# Recognition of a DUF2922 domain-containing protein by a nanobody

The target is a DUF2922 domain-containing protein from Campylobacterales.

Target sequence: MRYLLNVRVDGDKKRTYPIDARDETEAKERLLTRLPPKQREGVIVDTIKIDPASLVEESPFGIYSED

Starting nanobody, numbered sequentially along the chain: EVQLVESGGGVVQPGGSLRLSCAASGFTDSNYAMYWYRQAAGIERELIASIFTSGTTEYVDSVKGRFTISRDNSENTMYLQMNSLRAEDTGLYYCARVQWDRPPGTTSLIILRIYWGQGTLVTVSS

The two are predicted to dock like this:
């Protein structure tokens, strides 16, 4: 399941990380793999939401979502 | 007092094996994500293996199939089994754990602190 993590890095710089995980707890734990070690302390995760597109595969040219 | 202590490093020949340990003390929870990093001379620390609260594991491609991370929550100890060691595996190996917090008056989560061990040296040479 893909989660969208809305975070603030470097004090107030907003970023959204799409992370595939089993649940929200694992999603935040996987966030660390996306961050340089020196940028990890003080990172704020404001929200964790399921990416609605991950519930049904989108069909941009060549991707089929029926099965 | 919160502490992480790595052990098990040493000198081995290519193709050899080592088992690293990371003993945790002073933490109040028994089920948590933990991480192994390594640092070769002149390079930033790199994440190489993760074990999540769920028990799911993740590895970087360079160690996948050779290294196995595991955890014994009853002893607050994490392990890294390293097989088929190569010269490029030489470096300082660190375990790490993240303390999350929820600041008062918010619903946000913050990475309050990353705890690091002091490192254990692995040298792979003929």
């Amino acid at each position: 399941m893909r989660y969208l993590l809305n975070v603030r890095v470097d004090g107030d710089k907003k970023r959204t990380y799409p992370i595939d995980a089993r649940d929200e707890t694992e999603a935040k734990e996987r966030l660390l793999t996306r961050l340089p070690p020196k940028q990890r302390e003080g990172v704020i995760v404001d929200t964790i939401k399921i990416d609605p597109a991950s519930l049904v595969e989108e069909s941009p040219f060549g991707i089929y979502s029926e099965d | 007092e919160v502490q992480l202590v790595e052990s098990g490093g040493g000198v081995v020949q290519p193709g050899g094996s080592l088992r690293l340990s990371c003993a945790a003390s002073g933490f109040t929870d028994s089920n948590y994500a933990m991480y192994w990093y390594r640092q070769a001379a002149g390079i930033e620390r790199e994440l190489i293996a993760s074990i999540f609260t769920s028990g799911t594991t993740e590895y970087v491609d360079s160690v996948k199939g050779r290294f196995t991370i595991s955890r014994d929550n009853s002893e607050n100890t994490m392990y890294l089994q390293m097989n088929s060691l190569r010269a490029e595996d030489t470096g300082l190996y660190y375990c790490a754990r993240v303390q999350w917090d929820r600041p008062p008056g918010t619903t946000s989560l913050i990475i309050l602190r990353i705890y690091w061990g002091q490192g254990t040296l692995v040298t792979v040479s003929s």

All structures and binding effects here are computed rather than measured, and they may be mistaken.

## Round 1: A33Y

A33, in the nanobody's CDR1, rests against target E29. With tyrosine in its place, predicted affinity is far lower than for the starting design, which serves as the reference until a variant improves on it. The variant cannot be placed reliably on the target, perhaps because a space suited to a methyl group has no room for a ring.

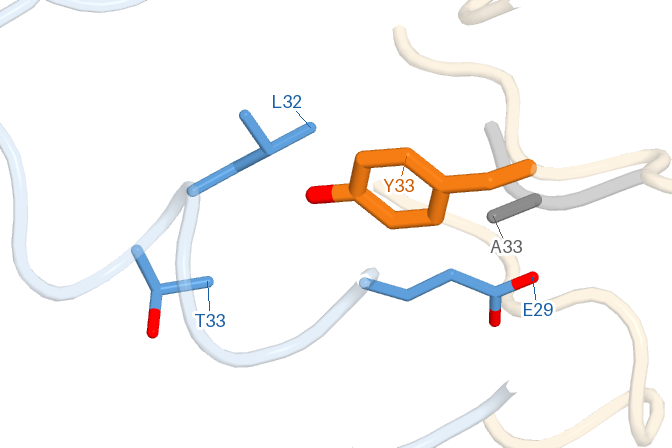
A33Y near target E29, L32 and T33, with the old side chain in gray, the new one in orange and target residues in blue. Here and below, any dashes link polar atoms that lie close in one sampled model; only those that persist from model to model count as bonds in the text.

## Round 2: E58K+S108T

In the reference, E58 of CDR2 forms a salt bridge with target R30, and S108 of CDR3 hydrogen-bonds to target D46. The double mutant is a much poorer predicted binder and is dropped. Its binding geometry is uncertain. Lysine facing arginine would turn attraction into repulsion, but that effect cannot be separated from the added methyl group at 108.

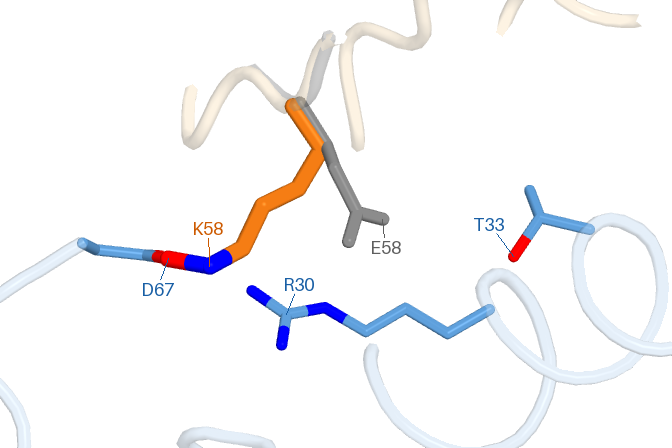
E58K with target R30, T33 and D67.

## Round 3: L112T

Threonine replaces L112, a CDR3 residue that only grazes target E41. The mutation is predicted to be harmless, but brings no gain and is not kept. T112 has no lasting contact with the target, which suggests that the leucine contributes little.

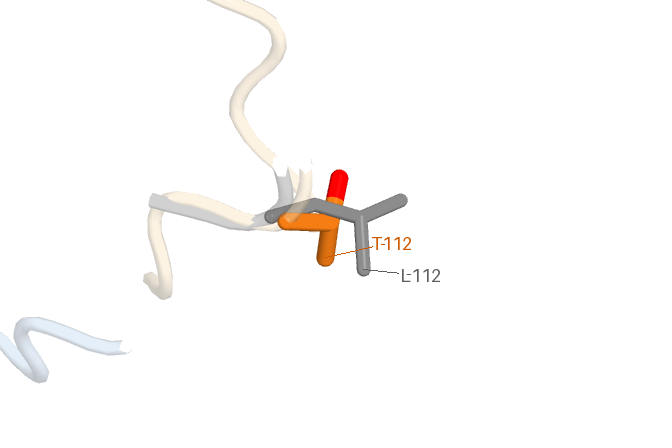
L112T, with no target residue near enough to show.

## Round 4: L112H

The same leucine, at the fringe of target E41, becomes histidine. Predicted affinity is about the same, and the reference stands. H112 finds no steady partner, and a new contact between its neighbor I111 and target L32 brings no evident benefit.

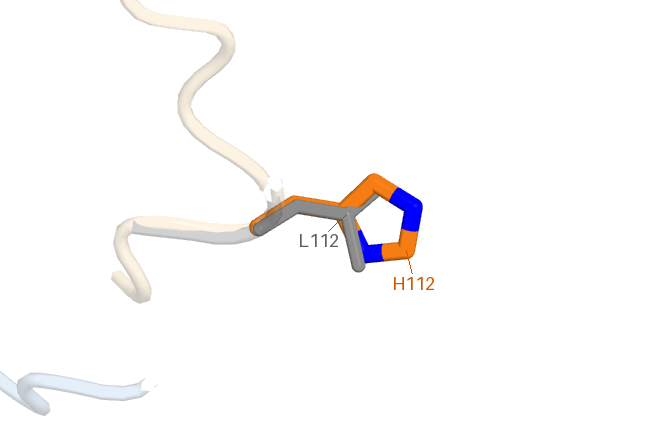
L112H, with the target too distant to be drawn.

## Round 5: F52H

F52 in CDR2 lies against E26, E29 and R30 on a target helix. Exchanging it for histidine weakens the modelled interaction, so phenylalanine stays. No dependable structure emerges for this complex. The phenyl ring probably covers the hydrocarbon stems of these charged side chains better than a smaller, more polar ring can.

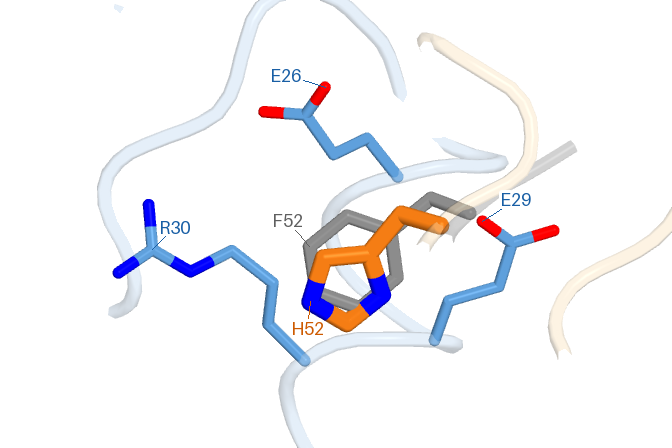
F52H beside target E26, E29 and R30.

## Round 6: Y35N

Y35 in CDR1 hydrogen-bonds to the backbone of target E29 and leans on target L32. Asparagine here is predicted to be harmful and is not adopted.

N35 loses the hydrogen bond and only brushes L32, presumably because it is too short, and binder V98 also parts from L32. CDR3 shifts as well: the backbone bond to target V45 passes from L109 to I110, and S108 releases target D46. Binder L109 and I111 gain packing against target I44 and G42, respectively.

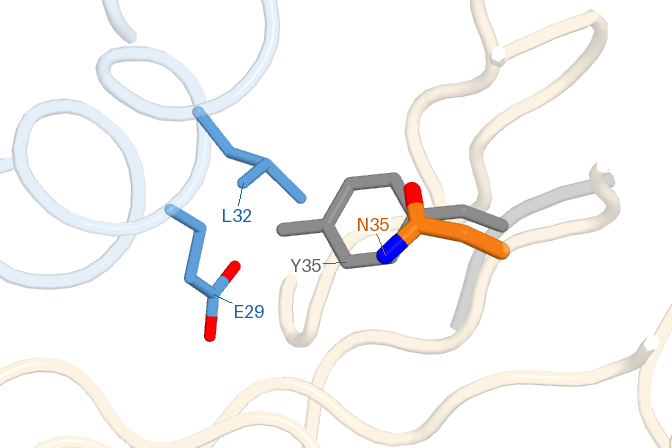
Y35N with target E29 and L32.

## Round 7: F52R

Arginine takes the place of the F52 ring that covers target E26, E29 and R30. Predicted affinity is far lower, and the reference is unchanged. How the variant would sit is unresolved. Although the glutamates might seem to invite a positive charge, arginine gives up aromatic packing and may be repelled by R30.

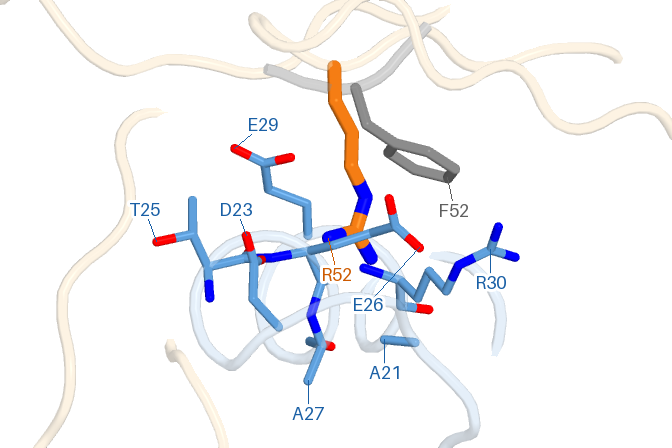
F52R laid onto the reference pose, with nearby target residues including D23, E26, E29 and R30.

## Round 8: L112Y

Binder L112, in marginal contact with target E41, is changed to tyrosine. The modelled interaction is about as strong as before, so leucine remains. The ring makes no persistent contact, consistent with a side chain that points away from the interface.

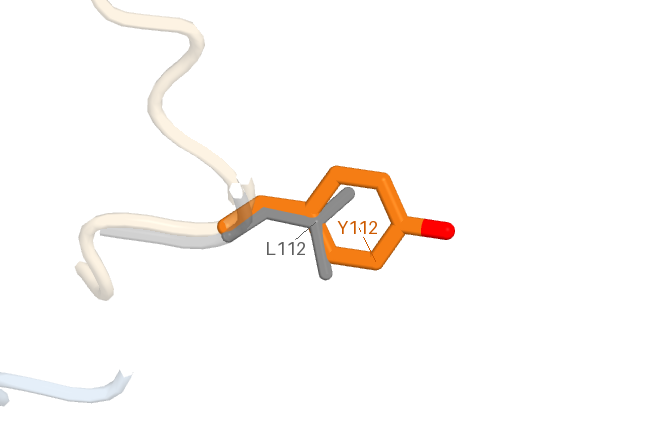
L112Y, with no target residue in drawing range.

## Round 9: F52V

Valine is substituted for binder F52 over target E26, E29 and R30. The result is a far poorer predicted binder, which is set aside. There is no trustworthy arrangement to inspect, but hydrophobicity alone appears insufficient: a short, branched side chain probably cannot span this patch.

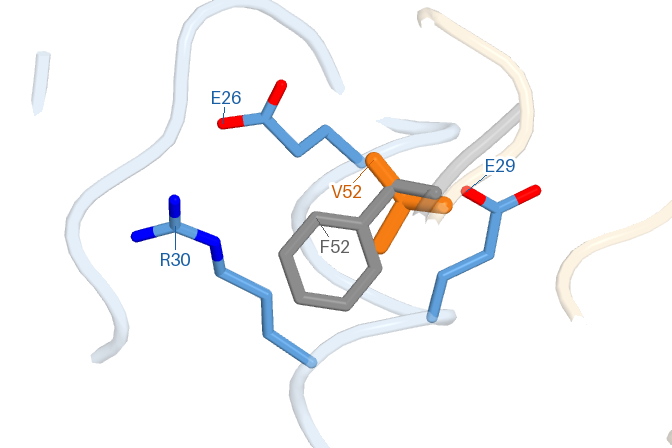
F52V facing target E26, E29 and R30.

## Round 10: L109N+I114P

Both mutations fall in CDR3. L109 pairs backbone to backbone with target V45, while I114 touches target R40 and E41 and bonds to E41 through its backbone. Together the mutations are predicted to be harmful, and neither is kept.

P114 retains the packing but not the hydrogen bond, as fits a residue with no backbone NH. N109 now lies against target I44, and backbone bonds form from binder I110 to target V45 and from binder L112 to target V43. I110 trades target I44 for K28, binder S108 loses target D46, and binder I111 stops packing against V43. The strand pairing seems to slip, though neither mutation can be blamed alone.

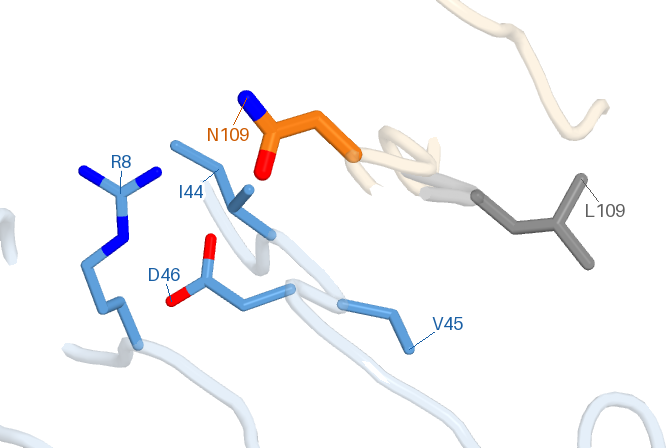
L109N near target R8, I44, V45 and D46, with the old binder laid onto the new pose.

## Round 11: I111A

I111 in CDR3 presses against target R40, E41 and V43, and its backbone hydrogen-bonds to those of target G42 and V43. When it is trimmed to alanine, predicted affinity is higher, and this variant becomes the reference.

A111 keeps the backbone bonds and gives up the side-chain packing. The lost contacts do not themselves explain a gain. One possibility is that isoleucine crowds the site, whereas alanine lets the backbones pair with less strain.

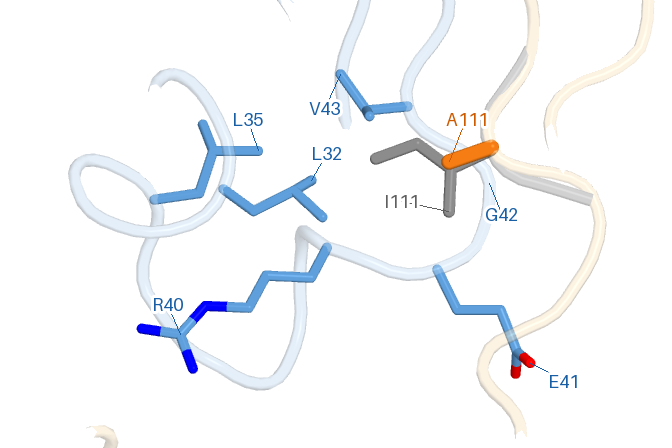
I111A among target L32, L35 and R40 to V43.

## Round 12: L112S

Next to the new alanine, L112 still skims target E41 and is now changed to serine. The modelled interaction gets stronger, and L112S joins I111A in the reference. S112 touches E41 just as lightly, so the contacts offer no explanation. A small polar residue may suit this part of the loop, but the other substitutions at 112 have I111 beside them and are not strictly comparable.

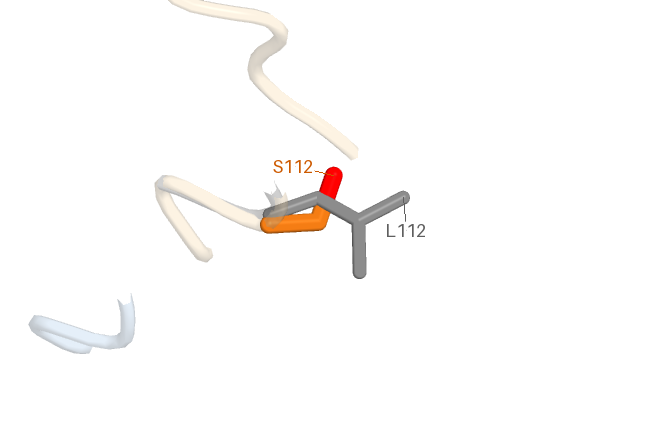
L112S, with no target residue close enough to appear.

## Round 13: F52R+I110N

Binder F52 covers target E26, E29 and R30, and I110 in CDR3 sits against target G42 and I44. Replacing them with arginine and asparagine is predicted to be very harmful, and the pair is discarded. The complex has no well-defined geometry. F52R alone causes a large predicted loss in round 7 and could account for this one, leaving the effect of I110N unknown.

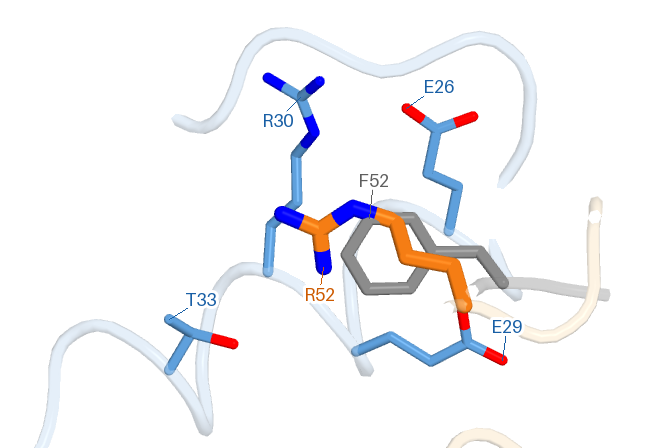
F52R with target E26, E29, R30 and T33.

## Round 14: D29I+P103I

Two binder residues without steady target contacts, D29 in CDR1 and P103 in CDR3, both become isoleucine. This is a better predicted binder, and both mutations pass into the reference.

I103 reaches target I44, while I29 stays out of regular contact and binder I114 loses its backbone hydrogen bond to target E41. The new hydrophobic contact is a plausible source of the gain, but either mutation could also alter loop shape, and neither is tested alone.

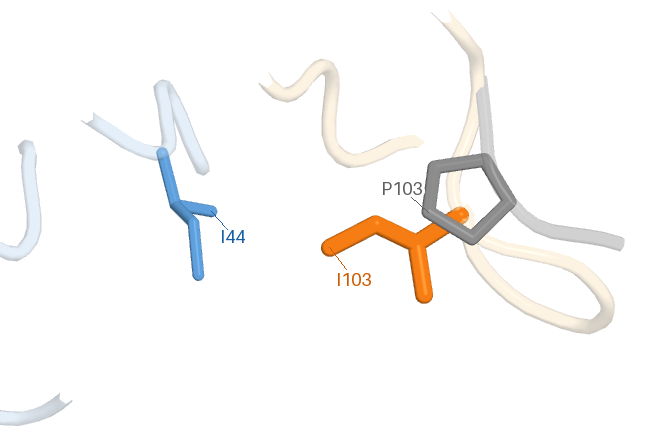
P103I beside target I44.

## Round 15: F52V

Valine again replaces binder F52, which still contacts target E26, E29 and R30 in the updated reference. Predicted affinity is lower, though the drop is less severe than in round 9, and phenylalanine is retained. V52 holds on to E26 and E29 but misses R30, while binder E58 gains packing against target T33. This supports the idea that the ring's reach matters.

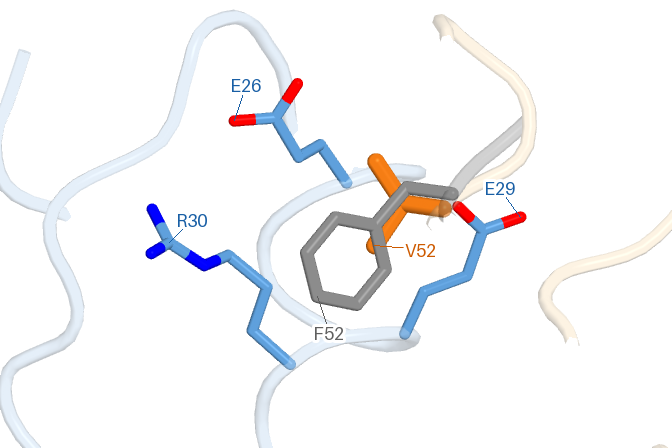
F52V alongside target E26, E29 and R30.

## Round 16: T53H+A111I

T53 in CDR2 hydrogen-bonds to target E29 through both backbone and side chain, and binder A111 pairs with the backbone of target G42 and V43. With histidine at 53 and isoleucine back at 111, the modelled interaction gets weaker, so the reference holds.

H53 preserves the bonds to E29 and adds contact with target T25, and I111 again presses on target R40, E41 and V43. Binder E44, L47 and I114 gain contact with target K38, L32 and R40, respectively, while binder W100 loses V43. Round 11 makes I111 the likely culprit, although H53 may contribute. Added contacts evidently need not raise predicted affinity.

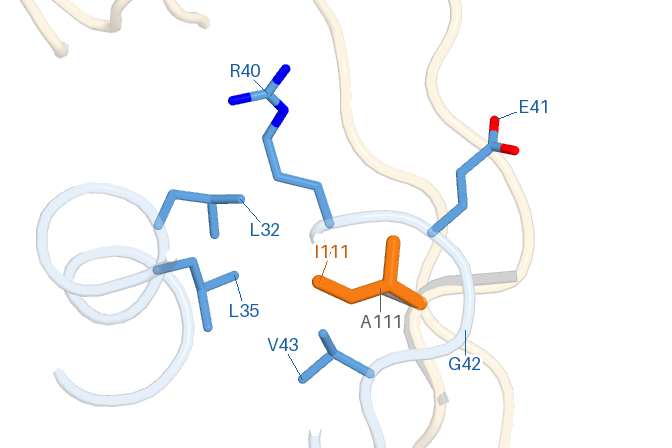
A111I among target L32, L35 and R40 to V43.

## The resulting design: D29I+P103I+I111A+L112S

The best design overall is the reference from round 14. Its predicted affinity is far higher than that of the starting nanobody, and its interface is modelled with confidence.

Final sequence: EVQLVESGGGVVQPGGSLRLSCAASGFTISNYAMYWYRQAAGIERELIASIFTSGTTEYVDSVKGRFTISRDNSENTMYLQMNSLRAEDTGLYYCARVQWDRIPGTTSLIASRIYWGQGTLVTVSS

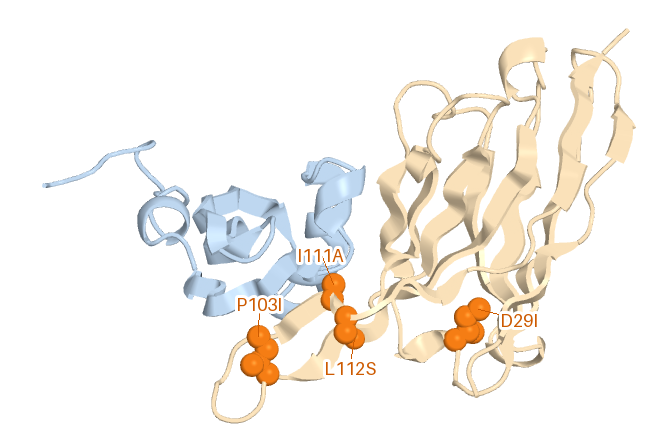
The final complex, with the target in pale blue, the binder in pale orange and side chains that differ from the start as orange spheres.

## What this target wants from a binder

Along the target helix from E26 to T33, the predictions favor aromatic packing surrounded by polar bonds. Binder F52 spans target E26, E29 and R30, and binder Y35 reaches target L32 and the E29 backbone, with a small alanine nearby at binder position 33. The hydroxyl-bearing T53, S54 and T56 of CDR2 bond to the target's glutamates, and the acidic E58 pairs with target R30.

Along the target strand from G42 to D46, they favor backbone pairing with CDR3 positions 109 and 111, flanked by hydrophobic packing from binder W100, I103 and I110 and a hydrogen bond from S108. Alanine is preferred to isoleucine at 111. Position 112 tolerates varied side chains, with serine predicted to help alongside A111.

The predictions argue against bulk at binder positions 33 and 111, a short side chain at 35, and histidine, arginine or valine at 52. Charge reversal at 58, proline at 114 and asparagine at 109 also warrant caution, although the evidence for each comes only from paired mutations.